Client: My target is a MarR family transcriptional regulator from Bacillota: MEYNNNFLHWFKQIGEMIEKNGNSKLKDFGLTLSQCHILVYLRHKEEFQASYKEIETISKVAQSSAASMISRLEARGFVKTFTAKTDKRIKLLELTELGKSCVEATAKYIDELENELFEKLTEEEKQTLFVLLIKITN

My starting nanobody is: QVQLQESGGGLVQAGGSLRLSCAASGSTISSYLTTWYRQAPGKQREWVATMDKRGRIAYASSVEGRFTLSRDNAKNTVYLQMNSLKPEDTAVYYCNLKRLAVDYWGQGTQVTVSS

The predicted pose of the binder on its target:
């Protein structure tokens, strides 16, 4: 891997910085950035529910890792888990009222994370960056 | 559950205009990254334009200057105004809403541009 002049290096560095700073901001909530993203995902789902398989997909992790994250969220009271009424093999989770409040309370810290990441950019530069990122991801 | 309905497609002569609509139900459209894609027969799906939640817009270079993306929050609808249409714009146009790993697709609306 070429040192410091490869765009892949910079994207990796940005990703690591986002995760580190996000985890730091969410520390007092007992959440990682990945766990917060799960709660935000559920907040926008119908009936605030999702299957374990959906969580595996959005988190891009193995089944055992997804189950571990869900277990920690349930232990904190942010989600509840159950089996689907129509099929006992389907495991589901649902955002609780406490989980909804947690999403609301953490929203400003997620906004701060983005603002700090881009604080050295002008609005014009952020618009350009958006266009470039959309092009390379499509 | 979120559902999308595209409309506004049809047959138009080159140089003409159409306005596509993507109406959402079951969720607020402004909370999503909204993208139009198009697909001609036998070709891969092509990105056309994207609007983020803050209203920032990106266009594919093939349509920039001719197509305009806009959103009407009161109607929960995104519009793609297509001007100066060319035969190569002929395709089925799909609306996509994305948030995190969740995305929703419309059924598509046919746009045909005759020379």

Where do they meet?

Consultant: With each chain numbered sequentially, the binder's CDR2 and framework cover the target helix bearing Phe130, Val131 and Ile134, while CDR3 meets target Val40, Tyr41, His44 and Ile58. Every structure and outcome here is a computed prediction, not a laboratory measurement.

Client: The first mutant changes leucine 33 to phenylalanine, arginine 99 to histidine, leucine 100 to tyrosine and valine 102 to alanine. Leu33 grazes target Phe130; the others cover target Val40, Tyr41 and His44. Is predicted binding improved, impaired or maintained?

Consultant: Likely maintained, so the start remains our working design. Tyr100 reaches target His37 while Ala102 loses target Tyr41, possibly an even trade.

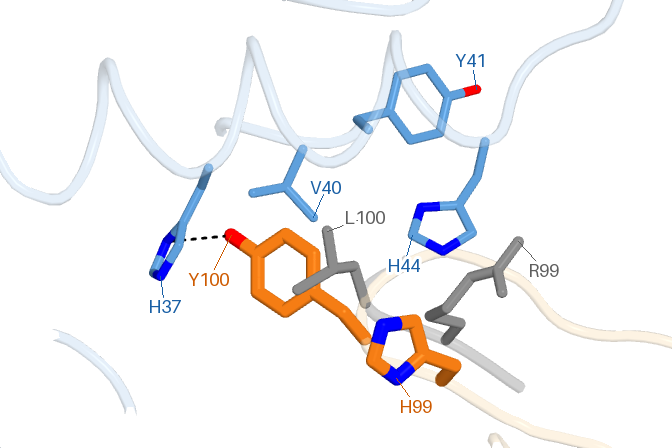
Leucine 100 to tyrosine and arginine 99 to histidine (old gray, new orange), with target His37, Val40, Tyr41 and His44 (blue). Here and below, any dashes link polar atoms that lie close in one sampled model; some don't hold up in repeat predictions, and the text doesn't count them.

Client: Take arginine 56 to lysine and arginine 99 to aspartate. Arg56 lies against target Gln127 and Phe130; Arg99 hydrogen-bonds to target His44. Is weaker binding expected?

Consultant: Yes, weaker binding is predicted. The binder shifts, and although Lys56 pairs with target Glu123, Asp99 makes little contact, perhaps suiting this largely nonpolar patch poorly.

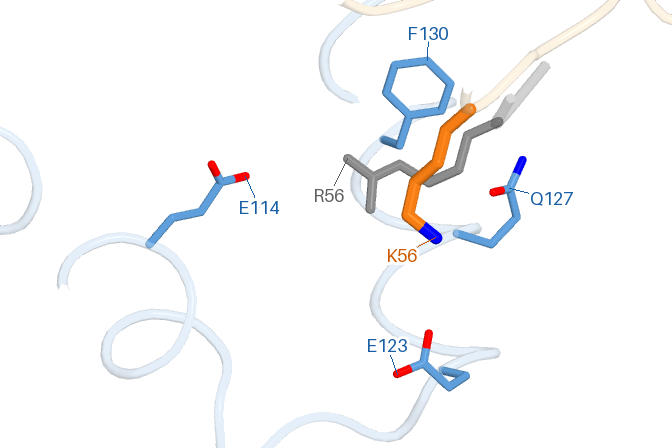
Arginine 56 to lysine, near target Glu123, Gln127 and Phe130.

Client: Suppose we change arginine 56 to asparagine, isoleucine 57 to threonine, arginine 99 to valine and alanine 101 to glycine. Ile57's backbone bonds to target Gln127, and Ala101 touches target Ile58. A poorer binder?

Consultant: Yes, predicted poorer. The backbone bond survives, but Asn56 leaves target Gln127 and Gly101 loses contact, so reduced packing may be responsible.

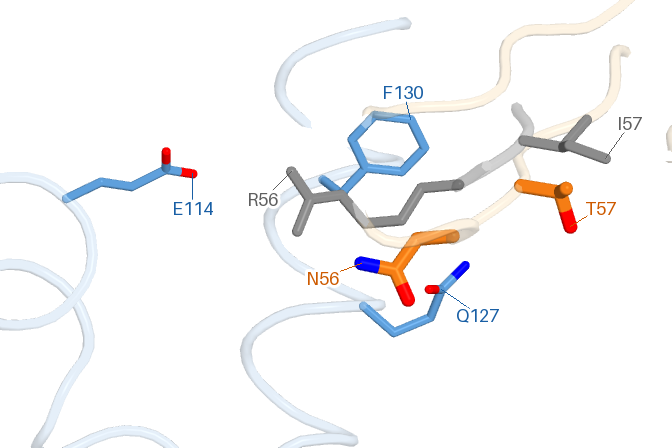
Arginine 56 to asparagine and isoleucine 57 to threonine, near target Gln127 and Phe130.

Client: Would leucine 33 to lysine with tyrosine 59 to aspartate help engagement? The originals only brush target Phe130 and Lys135.

Consultant: No, they should hinder it greatly. No reliable arrangement emerges; charge beside the hydrophobic helix face is a possible cause.

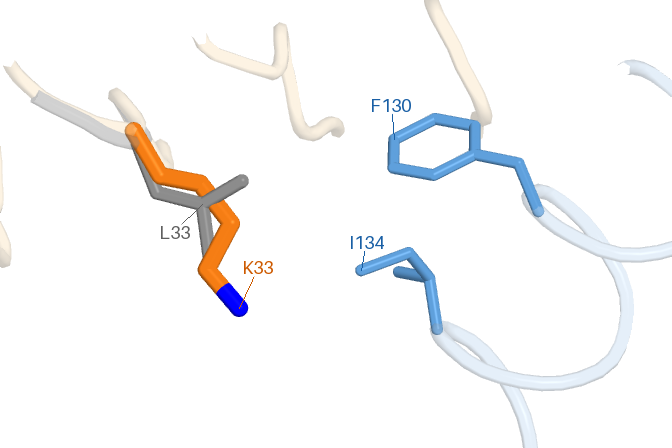
Leucine 33 to lysine, overlaid on the earlier pose near target Phe130 and Ile134.

Client: Next come threonine 50 to isoleucine, alanine 58 to glutamine, arginine 99 to lysine and leucine 100 to isoleucine. Thr50 touches target Ile134; Ala58 nestles against target Phe130, Val131 and Ile134. Is recognition compromised?

Consultant: Severely, by prediction, leaving no dependable placement. Glutamine may not fit where alanine sits, though nothing isolates it.

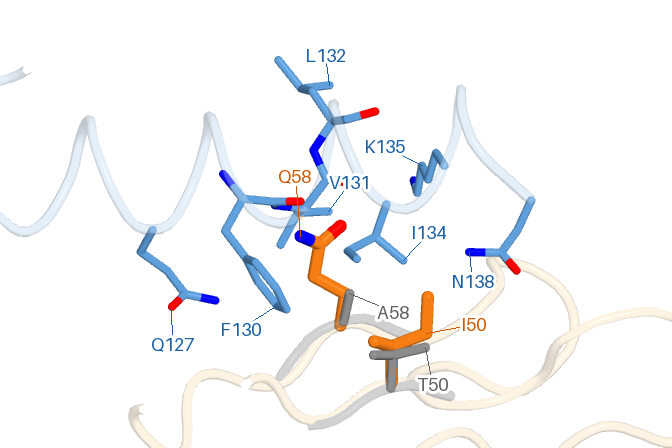
Alanine 58 to glutamine and threonine 50 to isoleucine, overlaid on the earlier pose near target Phe130, Val131 and Ile134.

Client: Estimate the effect of tyrosine 32 to aspartate, leucine 33 to tryptophan, arginine 56 to lysine and valine 102 to isoleucine. Tyr32 has no stable partner; Val102 touches target Tyr41.

Consultant: They are predicted to impair binding greatly. The modelled complex is too uncertain for contacts to explain why.

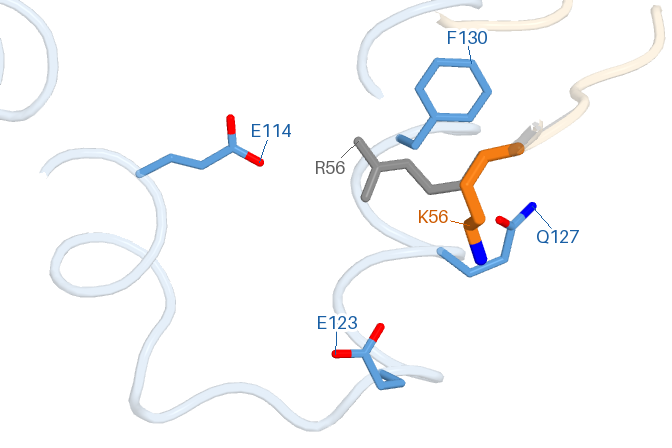
Arginine 56 to lysine, overlaid on the earlier pose near target Glu123 and Phe130.

Client: Consider arginine 54 to serine, arginine 56 to leucine, arginine 99 to phenylalanine and valine 102 to leucine. Arg54 forms a salt bridge with target Glu114. Is weaker binding predicted?

Consultant: No, comparable binding is expected. That bridge and the backbone bond to target Gln127 disappear, but Phe99 covers target Val40 and His44, and Leu102 reaches further, perhaps compensating.

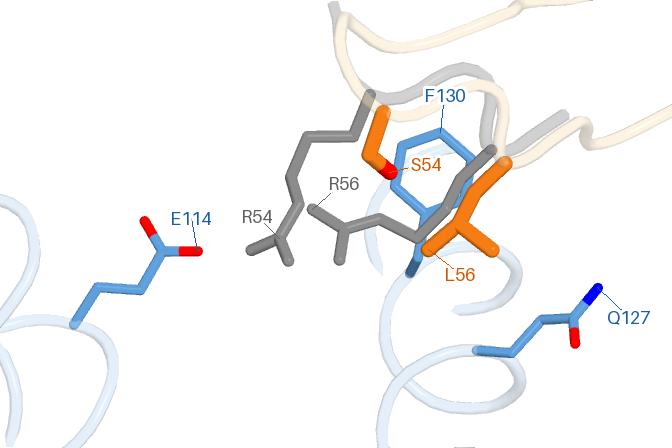
Arginine 56 to leucine and arginine 54 to serine, near target Glu114, Gln127 and Phe130.

Client: Suppose we have threonine 50 to aspartate, arginine 56 to glycine, leucine 100 to phenylalanine and valine 102 to glycine. The originals touch both target patches, including Ile134, Phe130 and Tyr41. Is the binder poorer?

Consultant: Yes, predicted far poorer, without a convincing fit. The glycines remove packing side chains, and aspartate may be unwelcome beside target Ile134.

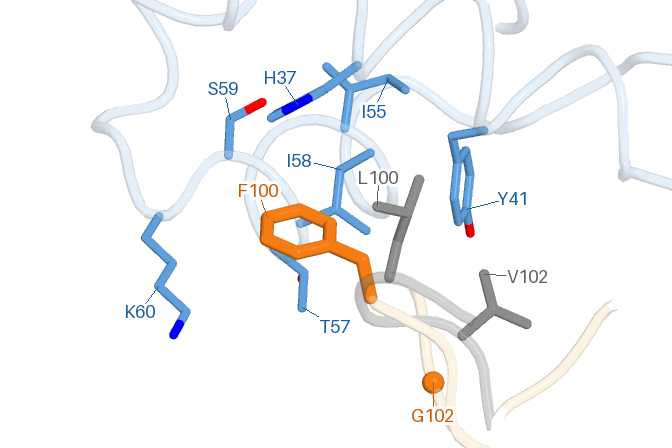
Leucine 100 to phenylalanine and valine 102 to glycine, overlaid on the earlier pose near target His37, Tyr41 and Ile58.

Client: Would arginine 54 to tyrosine with arginine 99 to phenylalanine help? These arginines bond to target Glu114 and His44.

Consultant: Yes, it should help, and this becomes the working design. Phe99 rests against target Val40 and His44, Tyr54 skims target Asp111 and Glu114, and binder Lys53 gains a salt bridge to that aspartate. An aromatic ring plausibly suits the partly nonpolar surface facing position 99, but the changes share the credit.

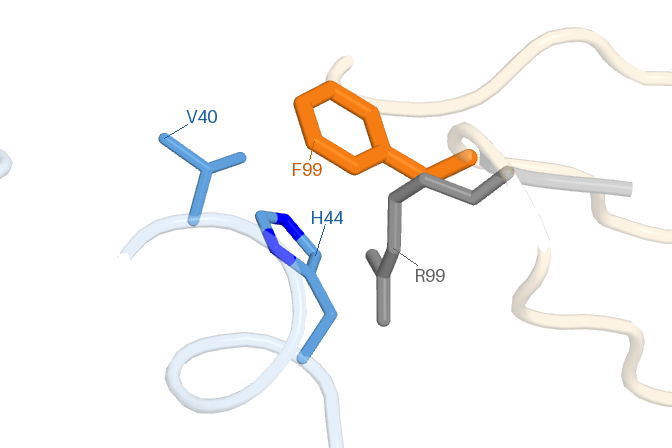
Arginine 99 to phenylalanine, near target Val40 and His44.

Client: Do arginine 56 to leucine and alanine 101 to tyrosine compromise recognition? Arg56 now sits near target Lys126, a like charge; Ala101 touches target Tyr41 and Ile58.

Consultant: Yes, predicted recognition suffers. Both positions keep their packing partners, but binder Lys53 loses its salt bridge, which may contribute.

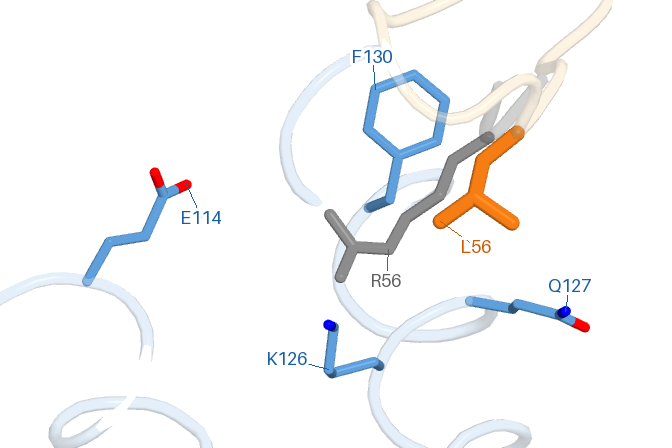
Arginine 56 to leucine, near target Lys126, Gln127 and Phe130.

Client: Assess threonine 50 to isoleucine, arginine 56 to lysine, isoleucine 57 to threonine and alanine 101 to glycine. The originals' target partners include Ile134, Phe130, Gln127 and Ile58, respectively.

Consultant: Predicted binding is much impaired. The binder moves, Gly101 gives up target Tyr41 and Ile58, and binder Trp47 leaves target Lys135. New CDR1 hydrogen bonds apparently cannot compensate.

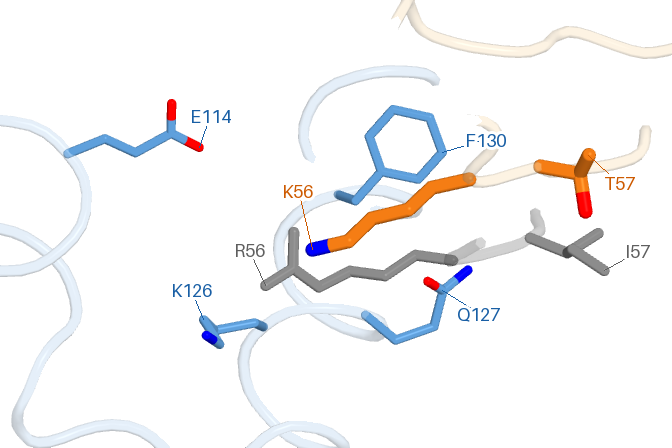
Arginine 56 to lysine and isoleucine 57 to threonine, near target Gln127 and Phe130.

Client: What about tyrosine 32 to asparagine, leucine 33 to isoleucine, arginine 56 to asparagine and tyrosine 59 to arginine? Tyr32 now touches target His44, Leu33 and Arg56 meet target Phe130, and Tyr59 grazes target Lys135. Is this mutant expected to bind less well?

Consultant: Yes, far weaker binding is predicted. Asn56 hydrogen-bonds to target Gln127, but binder positions 32 and 33 disengage and Ile57 loses its backbone bond, probably outweighing that gain.

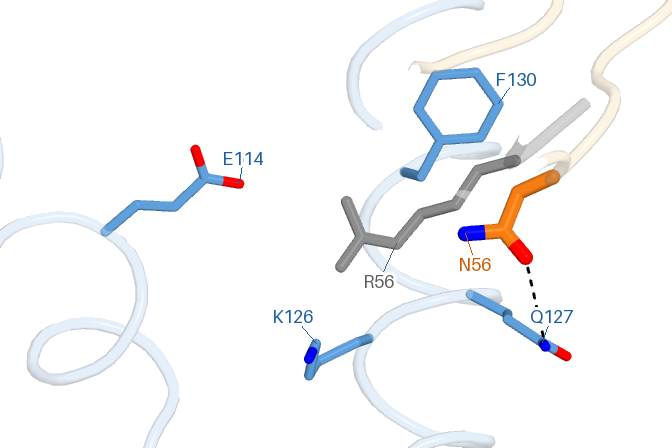
Arginine 56 to asparagine, near target Gln127 and Phe130.

Client: Suppose arginine 56 to leucine accompanies valine 102 to leucine. Val102 currently contacts target Tyr41 and His44. A poorer binder?

Consultant: Yes, poorer in the prediction. The leucines keep the same packing partners, yet binder Tyr32, Lys53 and Ile57 lose contacts, suggesting an indirect cost.

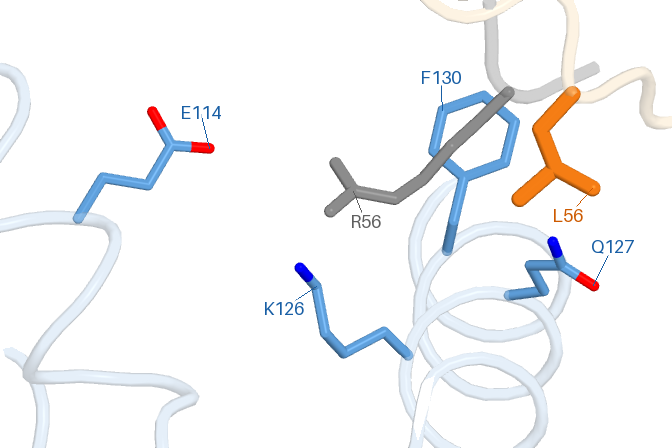
Arginine 56 to leucine, near target Glu114, Gln127 and Phe130.

Client: Would alanine 58 to threonine and valine 102 to asparagine aid engagement? The originals rest by target Phe130 and Tyr41, respectively.

Consultant: No, they should hinder it. Both retain their partners, and Asn102 even bonds to target Tyr41's backbone. Binder Trp47 loses target Lys135, but the contacts offer no clear explanation.

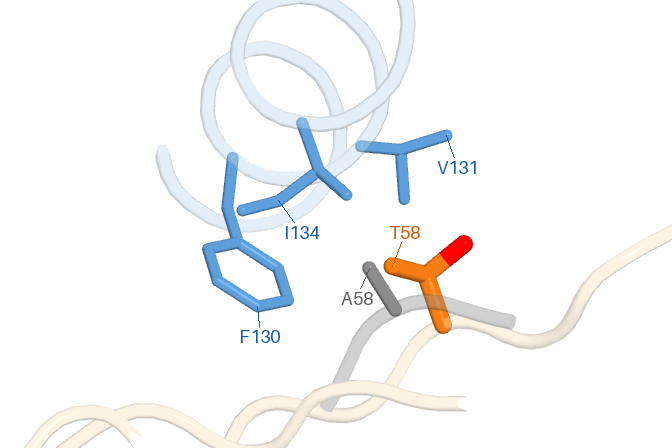
Alanine 58 to threonine, near target Phe130, Val131 and Ile134.

Client: Take leucine 100 to glycine, alanine 101 to tyrosine, valine 102 to leucine and aspartate 103 to glutamine. Leu100 touches target Val40, the next two cover target Tyr41, His44 and Ile58, and Asp103 has no lasting partner. Is recognition compromised?

Consultant: No, predicted recognition improves greatly, making this the working design. The binder repositions: Tyr101 pairs backbone to backbone with target Ile58 and leans on target Lys60, while Leu102 covers target Tyr41, Thr57 and Ile58. Binder Gly26 and Ser27 bond to the target backbone at Glu46 and His44. Glycine's flexibility may let CDR3 settle differently, though no change is isolated.

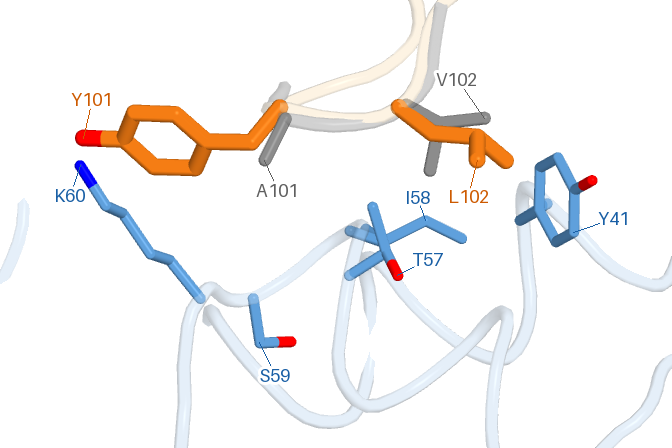
Valine 102 to leucine and alanine 101 to tyrosine near target Tyr41, Ile58 and Lys60, with the old binder overlaid on the new pose.

Client: Estimate the effect of tyrosine 54 to arginine, alanine 58 to tyrosine, phenylalanine 99 to leucine and tyrosine 101 to serine. Tyr54 now hydrogen-bonds to target Asp111; Phe99 sits among target His37, Val40, Tyr41 and Ile58.

Consultant: They are expected to impair binding sharply, and no trustworthy complex appears. Tyrosine may crowd position 58, while the smaller CDR3 residues may leave gaps.

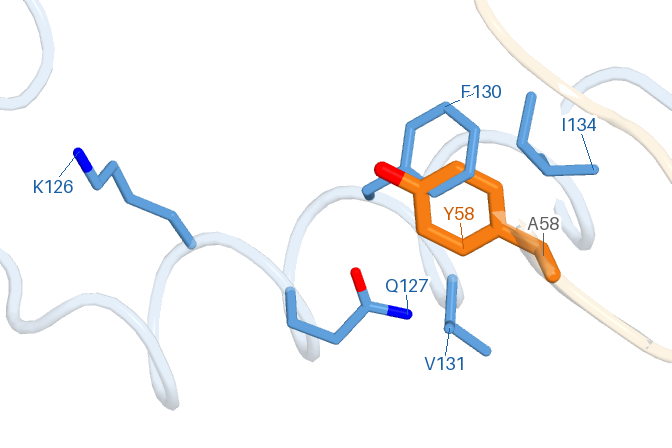
Alanine 58 to tyrosine, overlaid on the earlier pose near target Phe130, Val131 and Ile134.

Client: Would threonine 28 to valine with tyrosine 101 to phenylalanine weaken predicted binding? The originals pair with the target backbone at His44 and Ile58.

Consultant: Yes, much weaker binding is expected. Phe101 touches target Tyr41 and Ile58, but the binder shifts, losing both pairings and neighboring CDR1 bonds. Each change removes a hydroxyl, yet those pairings use backbone atoms, so the effect is probably indirect.

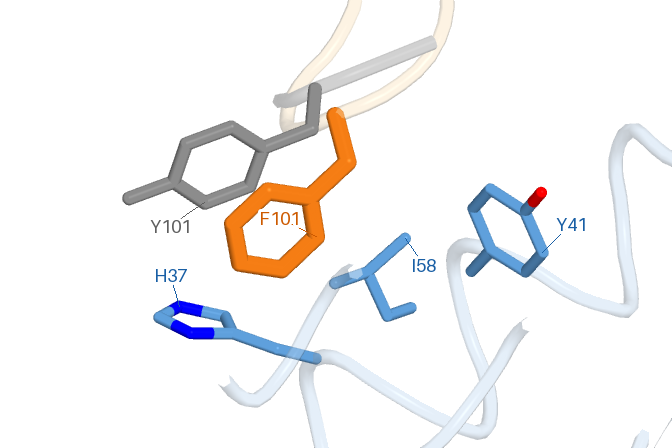
Tyrosine 101 to phenylalanine near target His37, Tyr41 and Ile58, with the old binder overlaid on the new pose.

Client: Which design comes out best?

Consultant: The one carrying Tyr54, Phe99, Gly100, Tyr101, Leu102 and Gln103, with a confidently modelled interface and far better predicted binding than the start: QVQLQESGGGLVQAGGSLRLSCAASGSTISSYLTTWYRQAPGKQREWVATMDKYGRIAYASSVEGRFTLSRDNAKNTVYLQMNSLKPEDTAVYYCNLKFGYLQYWGQGTQVTVSS

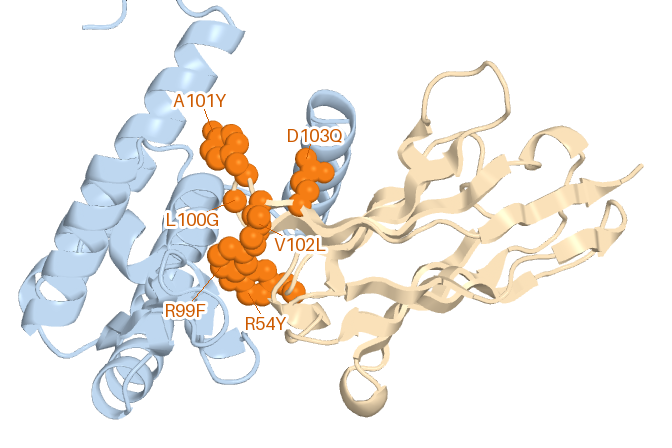
The final complex, target pale blue and binder pale orange, with changed side chains as orange spheres.

Client: So what does this target want?

Consultant: The predictions favor two largely hydrophobic patches edged by hydrogen bonds. Against target Phe130, Val131 and Ile134, they favor binder Trp47, compact Thr50 and Ala58, and long, positive Arg56, which finally pairs with target Glu114. Binder Tyr37 and Tyr54 add hydrogen bonds nearby.

Around target Tyr41 and Ile58, they favor the binder's aromatic Phe99, flexible Gly100, Tyr101 and aliphatic Leu102 together, with binder residues 26 to 28 gripping the target backbone.

They argue against enlarging binder position 58, replacing Arg56, adding charge at 33 or 50, or removing the hydroxyls at 28 and 101 together. These are inferences from combined changes, and context matters: Tyr101 and Leu102 each appear in a losing mutant as well as in the best one.